Designing a minibinder against the N-acyltransferase YncA

Our starting design is a helical minibinder of 75 residues that rests its third and fourth helices against YncA, an N-acyltransferase from Alphaproteobacteria. Every structure and binding effect described here is computed, and none has been measured.

The target sequence is: MTTTAIRTATPDDAEAVAAIYAHHVLHGTASFDTEPPPVHFWTEKIGAIVSRGWPFLVAMSEGAVTGYAYASQFRDRPAYAHTCEDSIYIAPDRVGQGVGTSLLAALIDAAHHCGFEQMIAVIGGAEPASVALHMKAGFEEAGRMRGVGRKFGRTLDTLYMQRALG

The starting binder is: SLKEKIKEVYREAYEEAKEPYRKEIKELLEKDDFMDGLESQMKLIRVLSKSGDWKLYRKEFKAFSEAYKEYKREQ

Modelled complex:
Amino acid sequence: MTTTAIRTATPDDAEAVAAIYAHHVLHGTASFDTEPPPVHFWTEKIGAIVSRGWPFLVAMSEGAVTGYAYASQFRDRPAYAHTCEDSIYIAPDRVGQGVGTSLLAALIDAAHHCGFEQMIAVIGGAEPASVALHMKAGFEEAGRMRGVGRKFGRTLDTLYMQRALG
Amino acid sequence: SLKEKIKEVYREAYEEAKEPYRKEIKELLEKDDFMDGLESQMKLIRVLSKSGDWKLYRKEFKAFSEAYKEYKREQ
């Protein structure tokens, strides 16, 4: 019997978060990073987001982190204080099991309760799994930048999706 | 030493990996050009990520983290 719980991340989760993100950096186009950040970057990132009162969540199953998601201010300008960008990644052995759906739903709720009114997803390469996940959660296409990324020898678009919170 | 702890992680990965990734890990270990722990970790992680073996990938990602913590405690 598989039990999934969602909770706020702590710095002790940085190792698992780093491992999940590194895999997606090395294997996918949803992130335009080409070099995975180290564990200490994630220790600091978790701390920074949580200390701002913003949600950084992990999904847990059988004692292991199976995914993470966080929301942070979309751009570093005060006029954007009500608008967040989400980031969500699922452990590759747990994709297709509803973890992403549950995690994104929890993130949307938490972002609303901390004061955000808009959530933006920025999806490198318009990765189909990420697009489908966000469409299912009520996001709509907000814009597409064509040919702005390059990874794995491919020229890639960036797809922006958006939904209101609340 | 941190270098020796890192090489132990490589040896464990070599023993569990399948070809052609086993050969790639051996070639990295034989170069013996280990630099700081982060760069050495990323070289192995790239091989394991390419292999698609998530279980081994996660195991060795954790092993690097533990090696670094153990080294720090010994300082």
């Amino acid at each position: 019997m598989t039990t999934t719980a969602i909770r706020t991340a702590t710095p002790d989760d940085a190792e698992a978060v780093a491992a999940i993100y590194a895999h997606h950096v090395l294997h996918g186009t949803a992130s335009f990073d080409t070099e995975p950040p180290p564990v200490h970057f994630w220790t600091e990132k978790i701390g920074a987001i949580v200390s701002r009162g913003w949600p950084f969540l992990v999904a847990m199953s059988e004692g292991a982190v199976t995914g993470y998601a966080y929301a942070s201010q979309f751009r570093d300008r005060p006029a954007y204080a009500h608008t967040c960008e989400d980031s969500i990644y699922i452990a590759p052995d747990r994709v297709g099991q509803g973890v992403g759906t549950s995690l994104l739903a929890a993130l949307i709720d938490a972002a609303h309760h901390c004061g955000f009114e808009q959530m933006i997803a920025v999806i490198g390469g318009a990765e189909p799994a990420s697009v489908a996940l966000h469409m299912k959660a009520g996001f709509e296409e907000a814009g597409r930048m064509r040919g702005v990324g390059r990874k794995f020898g491919r020229t890639l678009d960036t797809l922006y999706m958006q939904r209101a919170l609340g | 030493s941190l270098k020796e702890k890192i090489k132990e992680v490589y040896r464990e990965a070599y023993e569990e990996a399948k070809e052609p990734y086993r050969k790639e890990i051996k070639e990295l270990l034989e170069k013996d050009d280990f630099m700081d722990g982060l760069e050495s970790q990323m070289k192995l992680i790239r091989v394991l990520s390419k292999s698609g073996d998530w279980k081994l990938y996660r195991k060795e990602f954790k092993a690097f983290s533990e090696a670094y913590k153990e080294y720090k405690r010994e300082q």

On the binder's third helix, Met42 lies against target Pro36, Arg46 leans on target Leu26, and Ser49 hydrogen-bonds to target His27. On the fourth, Trp54 nestles among target Ala19, Ile20, His23, Ala91, Pro92 and Asp93, while Tyr57 meets target Ala19 and His23 through packing and backbone hydrogen bonding. Binder Phe61 covers target Ala18, Ala19 and Val39. Binder Lys62 and Ser65 both reach target Glu15, the serine with a hydrogen bond.

What happens if the binder has alanine in place of Ser49? The variant is less likely to bind, by the model, so the starting design stays. Alanine lacks the hydroxyl that bonded to target His27, which may account for the loss, although the variant cannot be placed reliably enough to tell.

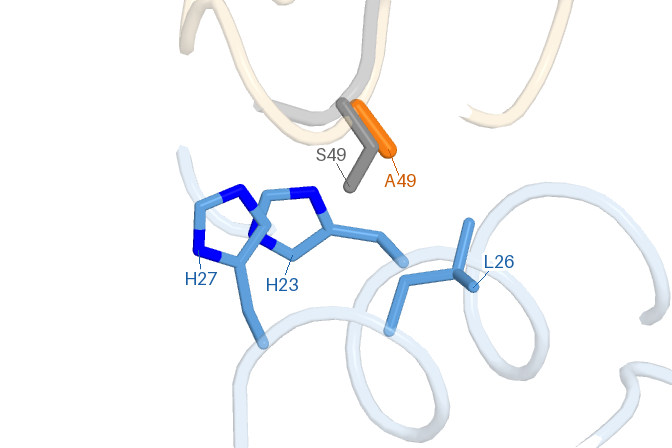
Alanine in place of Ser49, laid onto the earlier pose, with the old side chain gray, the new one orange, and target His23, Leu26 and His27 blue. The close-ups each come from a single predicted structure, whose polar contacts are dashed; the text goes by what most predictions agree on, which may be fewer bonds.

How about tryptophan in place of Leu38, on the third helix? This variant is far superior by the score and becomes the best design so far. The leucine had no lasting contact with the target, whereas the tryptophan lies along the target loop of Pro36, Pro37 and Pro38. Binder Phe61 also picks up target Glu15. Proline rings stack well against aromatic faces, so the broad indole probably uses a surface that leucine could not reach.

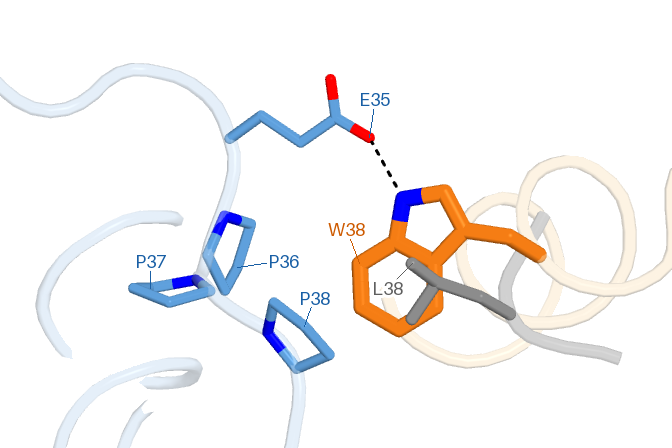
Tryptophan in place of Leu38, with target Glu35, Pro36, Pro37 and Pro38.

With Trp38 on board, what does leucine in place of Met42 do? It makes binding more likely, by the model, and is carried forward. Both side chains rest on target Pro36, so the contacts do not explain the gain. Perhaps leucine, being less flexible, gives up less freedom on settling there.

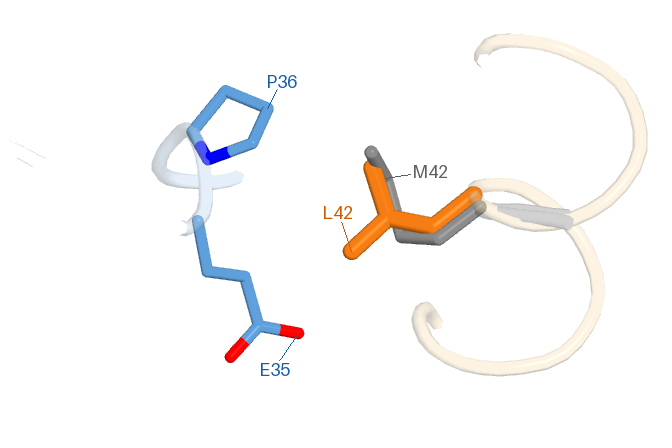
Leucine in place of Met42, beside target Glu35 and Pro36.

How does alanine in place of Ser49 fare in this new setting? By the score it is far inferior, and serine stays. In the best design so far, the serine hydrogen-bonds to target His23, touches Leu26 and bonds through its backbone to His27. Alanine only grazes the two histidines. Binder Ile45 gains contact with target Leu26, but binder Trp38 loses a hydrogen bond to the backbone of target Pro36, and binder Phe61 leaves target Glu15. The effect seems to spread across the interface.

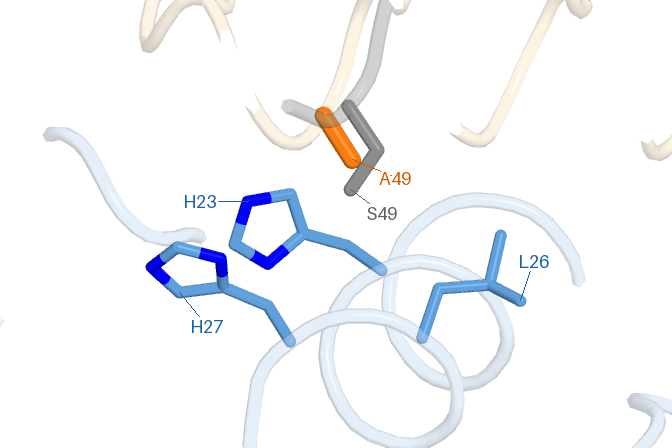
Alanine in place of Ser49, near target His23, Leu26 and His27.

What follows from aspartate in place of Phe61? Binding becomes far less likely, by the model, and the swap is dropped. The phenyl ring covered target Glu15, Ala18, Ala19 and Val39, and without it no dependable pose emerges. A short, charged side chain is probably a poor match for a mostly nonpolar patch bordered by a glutamate.

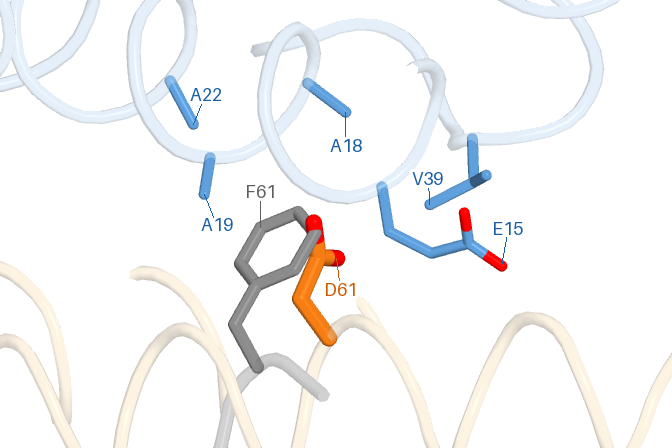
Aspartate in place of Phe61, with target Glu15, Ala18, Ala19, Ala22 and Val39.

Suppose the third helix takes lysine in place of Leu42, methionine in place of Ile45 and phenylalanine in place of Ser49: what then? The combination is far inferior by the score and is set aside. Before, Leu42 sat on target Pro36, Ile45 skimmed target Leu26, and Ser49 bonded to target His23 and His27. Now the binder's placement is uncertain. A charge beside the proline or a bulky ring beside the histidines could be responsible, but we cannot separate them.

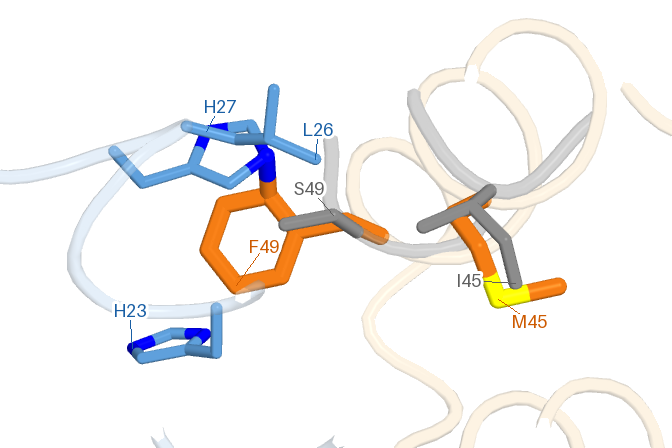
Phenylalanine in place of Ser49 and methionine in place of Ile45, with target His23, Leu26 and His27.

On the fourth helix, what would you expect from glutamine in place of Arg58? The model makes this variant less likely to bind, so arginine remains. It formed a salt bridge with target Glu15 and lay against target Ala19, while glutamine hardly reaches Glu15. The arginine's charge and length both plausibly help.

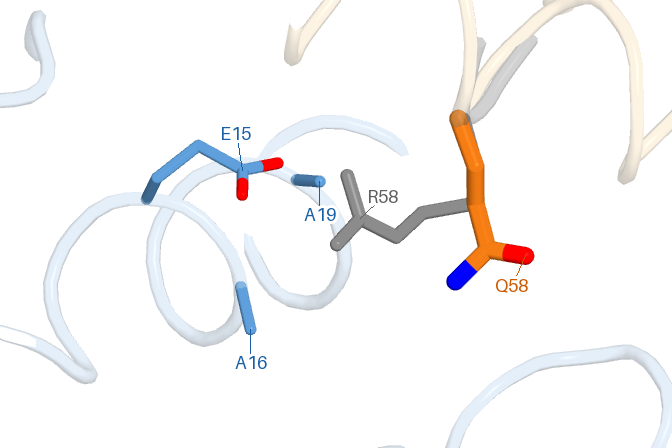
Glutamine in place of Arg58, with target Glu15, Ala16 and Ala19.

And methionine in place of Phe61? It is far inferior by the score and is not kept. Methionine only brushes target Glu15 and Ala19, and the binder shifts. Its Trp38 moves off target Pro36 toward Ala18, Ala22 and Val39, and its Trp54 loses target Ile20. Being nonpolar is apparently not enough at position 61, where the ring's shape may hold the binder in register.

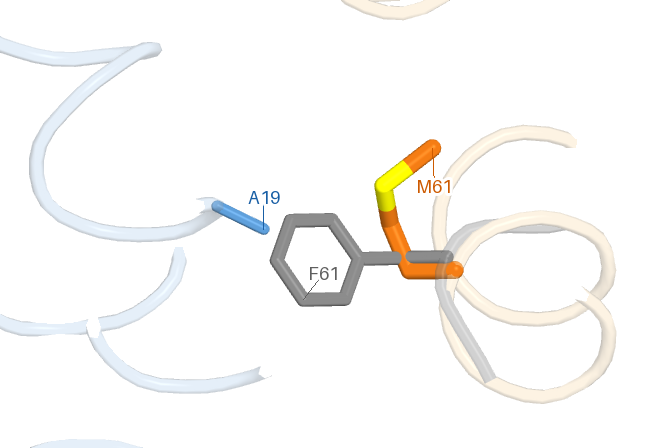
Methionine in place of Phe61, near target Ala19, with the old binder laid onto the new pose.

What if we combine threonine in place of Lys50, glutamine in place of Tyr57 and aspartate in place of Phe61? The result is far less likely to bind, by the model, and none of these swaps survives. Lys50 scarcely met target His27, but Tyr57 held target Ala19 and His23, and Phe61 covered the neighbouring patch. No trustworthy pose remains. The aspartate was very damaging alone and could be sufficient here, so we learn little about the other two.

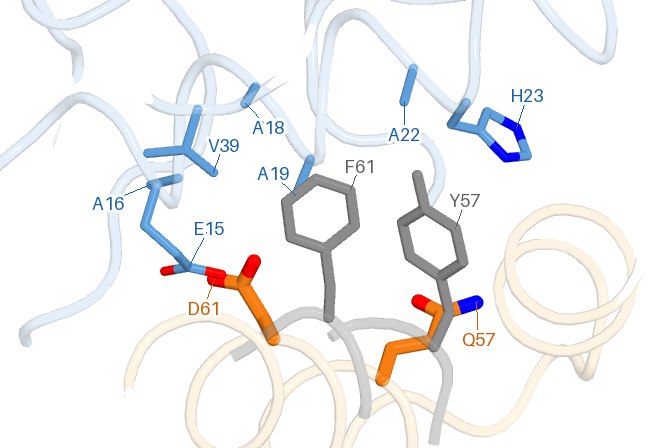
Aspartate in place of Phe61 and glutamine in place of Tyr57, laid onto the earlier pose, with target Glu15, Ala16, Ala18, Ala19, Ala22, His23 and Val39.

Where does proline in place of Arg46 leave us? With a far inferior design by the score, so Arg46 stays. Packing against target Leu26 dwindles to a light touch, and binder Phe61 loses target Glu15. Proline has no backbone amide hydrogen to donate within a helix, so it probably distorts the third helix as well.

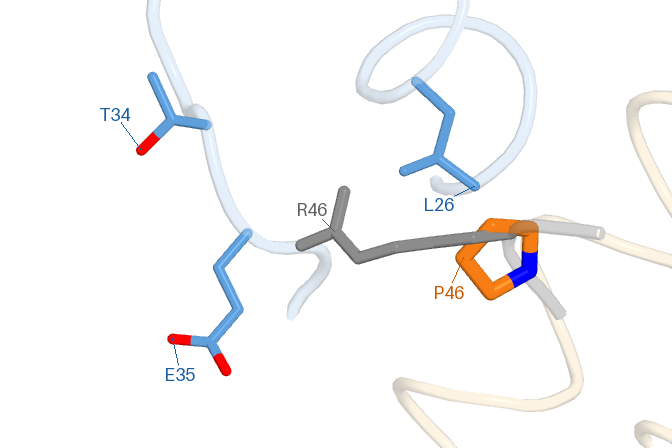
Proline in place of Arg46, with target Leu26, Thr34 and Glu35.

Now take aspartate in place of Met35, leucine in place of Ile45 and alanine in place of Ser49: which way does it go? This variant is more likely to bind, by the model, and all three swaps enter the best design so far. Binder position 35, in a loop, has no stable target contact before or after, and position 45 still just skims target Leu26. Ala49 packs against target His23, giving up the serine's hydrogen bonds. Since alanine alone was unfavorable, its companions seem to change what suits this spot, though the contacts do not show how.

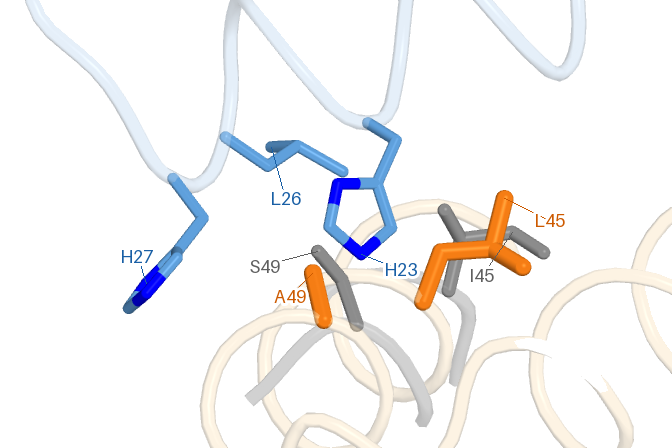
Alanine in place of Ser49 and leucine in place of Ile45, with target His23, Leu26 and His27.

From there, what comes of histidine in place of Glu39, phenylalanine in place of Arg46 and lysine in place of Arg58? By the score the variant is far inferior, and it is discarded. Glu39 sat near the like charge of target Glu35, Arg46 rested on target Leu26, and Arg58 paired with target Glu15. The new pose is too uncertain to read. Any relief of charge repulsion is presumably outweighed, but no single swap can be blamed.

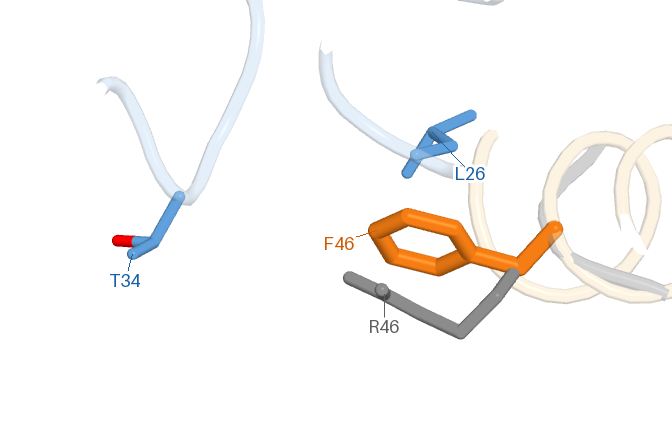
Phenylalanine in place of Arg46, laid onto the earlier pose, with target Leu26 and Thr34.

How would you rate tyrosine in place of Leu45, serine in place of Ala49 and tryptophan in place of Phe61? Together they make binding far less likely, by the model, and are left behind. Tyr45 remains marginal at target Leu26, and Ser49 hydrogen-bonds to target His23 and His27. Trp61 keeps target Ala18, Ala19 and Val39 but trades Glu15 for Ala22. Binder Arg58 abandons target Glu15 and Ala19 and bonds to the backbone of target Val65. The larger ring may displace that salt bridge, although it is not tested alone.

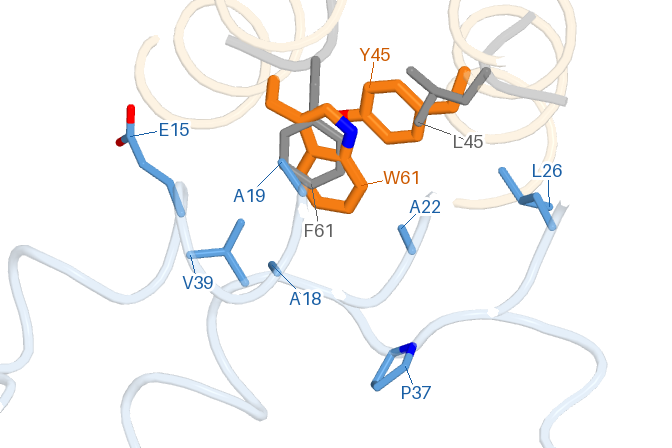
Tryptophan in place of Phe61 and tyrosine in place of Leu45, with target Glu15, Ala18, Ala19, Ala22, Leu26, Pro37 and Val39.

What about threonine in place of Ala49? It proves far inferior by the score, so alanine is retained. Contact moves from target His23 to Leu26 and His27, and binder Trp54 loses a hydrogen bond to target Asp93. Threonine's branched side chain may fit awkwardly here, and it also favors helices less than alanine does.

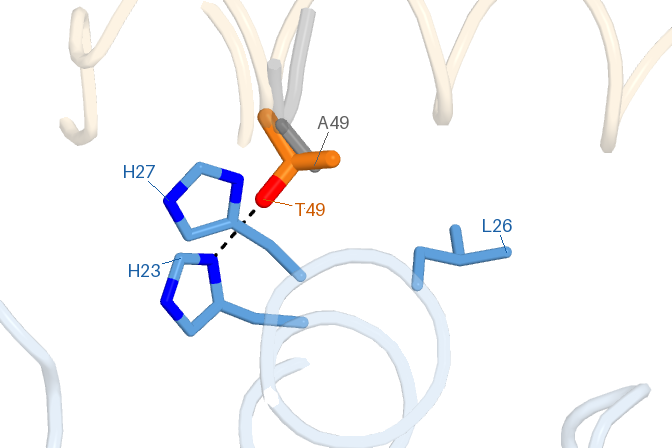
Threonine in place of Ala49, with target His23, Leu26 and His27.

What is the effect of arginine in place of Lys62? The variant is about as likely to bind, by the model, and the best design so far keeps its lysine. By now that lysine only grazes target Glu15, and arginine does the same, as seems reasonable for two long, positive side chains at the edge of the interface.

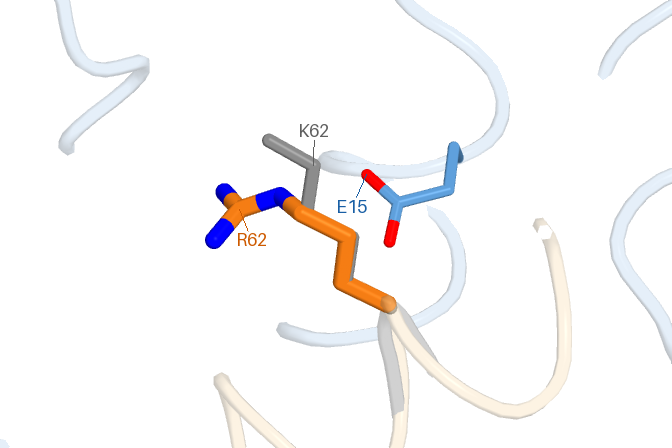
Arginine in place of Lys62, near target Glu15.

How does the binder respond to lysine in place of Tyr21, serine in place of Glu39 and glutamate in place of Ser65? It becomes far inferior by the score, and the swaps are rejected. Tyr21, on the second helix, had no persistent target contact, Glu39 lay near target Glu35, and Ser65 lightly touched target Glu15. The variant has no reliable placement. Its new glutamate might repel target Glu15, or losing the tyrosine might unsettle the binder's own fold.

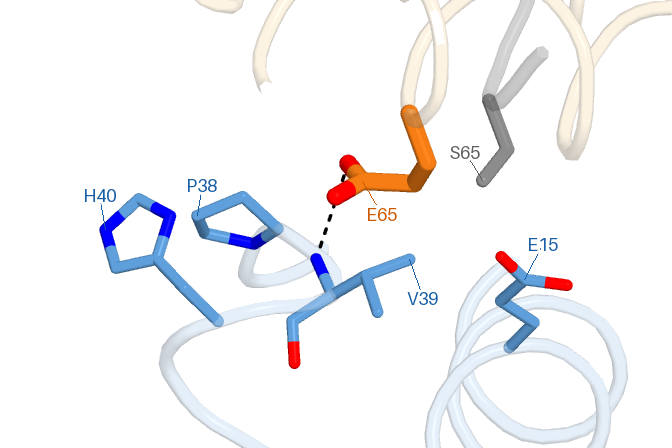
Glutamate in place of Ser65, with target Glu15, Pro38, Val39 and His40.

What do we get with serine in place of Trp38, valine in place of Leu42 and asparagine in place of Phe61? A variant far less likely to bind, by the model, which goes no further. Trp38 and Leu42 covered the target loop from Glu35 to Pro38, and Phe61 covered the patch around target Ala19. All the replacements are smaller, and no convincing pose is found, probably because packing is stripped from both areas at once.

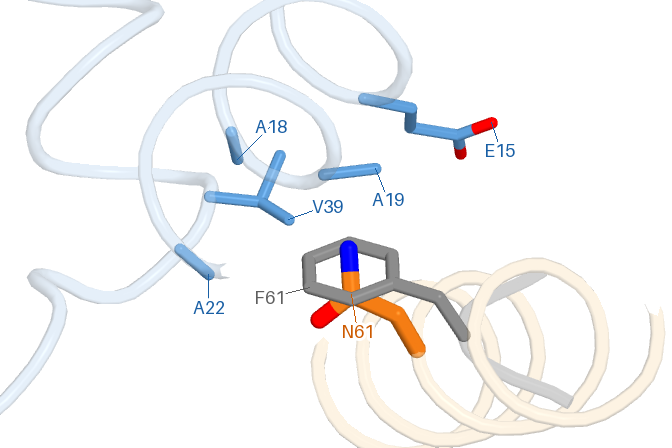
Asparagine in place of Phe61, with target Glu15, Ala18, Ala19, Ala22 and Val39.

And how does serine in place of Ala49 do on its own? It is inferior by the score, and alanine stays. Serine makes a hydrogen bond to target His23 where alanine simply packed against it. Alanine is thus preferred alongside binder Asp35 and Leu45, although serine was preferred alongside Met35 and Ile45. A hydrogen bond must repay the cost of shedding water, and that balance may depend on its surroundings.

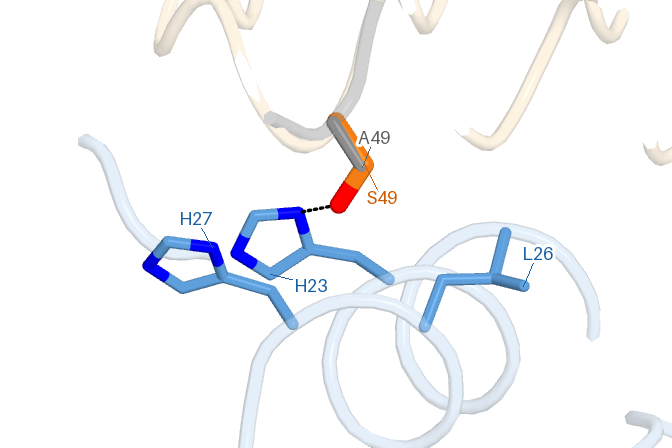
Serine in place of Ala49, with target His23, Leu26 and His27.

The best design overall carries aspartate in place of Met35, tryptophan in place of Leu38, leucine in place of Met42, leucine in place of Ile45 and alanine in place of Ser49. By the model it is far more likely to bind than the start, and its interface is predicted with confidence.

Its sequence is: SLKEKIKEVYREAYEEAKEPYRKEIKELLEKDDFDDGWESQLKLLRVLAKSGDWKLYRKEFKAFSEAYKEYKREQ

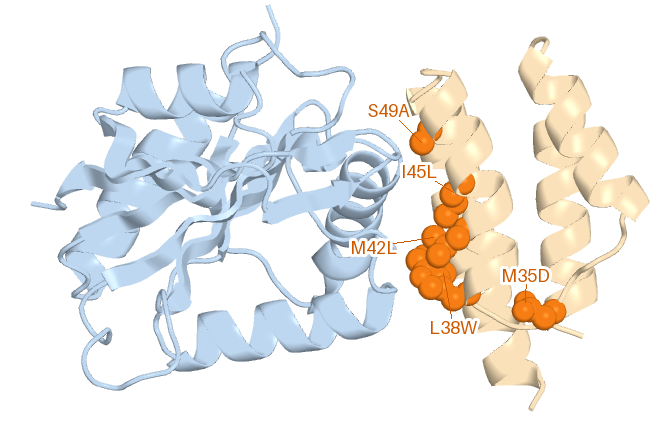
The whole final complex, with the target pale blue, the binder pale orange and the side chains that differ from the start as orange spheres.

So what does this target want from a binder? On the third helix, the predictions favor tryptophan at 38 and leucine at 42 against the target's proline-rich loop, with Arg46 retained over target Leu26. On the fourth, they favor phenylalanine at 61 over target Ala18, Ala19 and Val39, and arginine at 58 to pair with target Glu15. Binder Trp54 and Tyr57 supply aromatic packing around target His23, though neither is varied alone.

Binder position 49 does best with a small side chain, alanine or serine according to the rest of the design, while position 62 accepts lysine or arginine. The predictions argue against aspartate or methionine at 61, glutamine at 58, threonine at 49 and proline at 46. They also argue against choosing a side chain for its hydrogen bond alone, without weighing the design around it.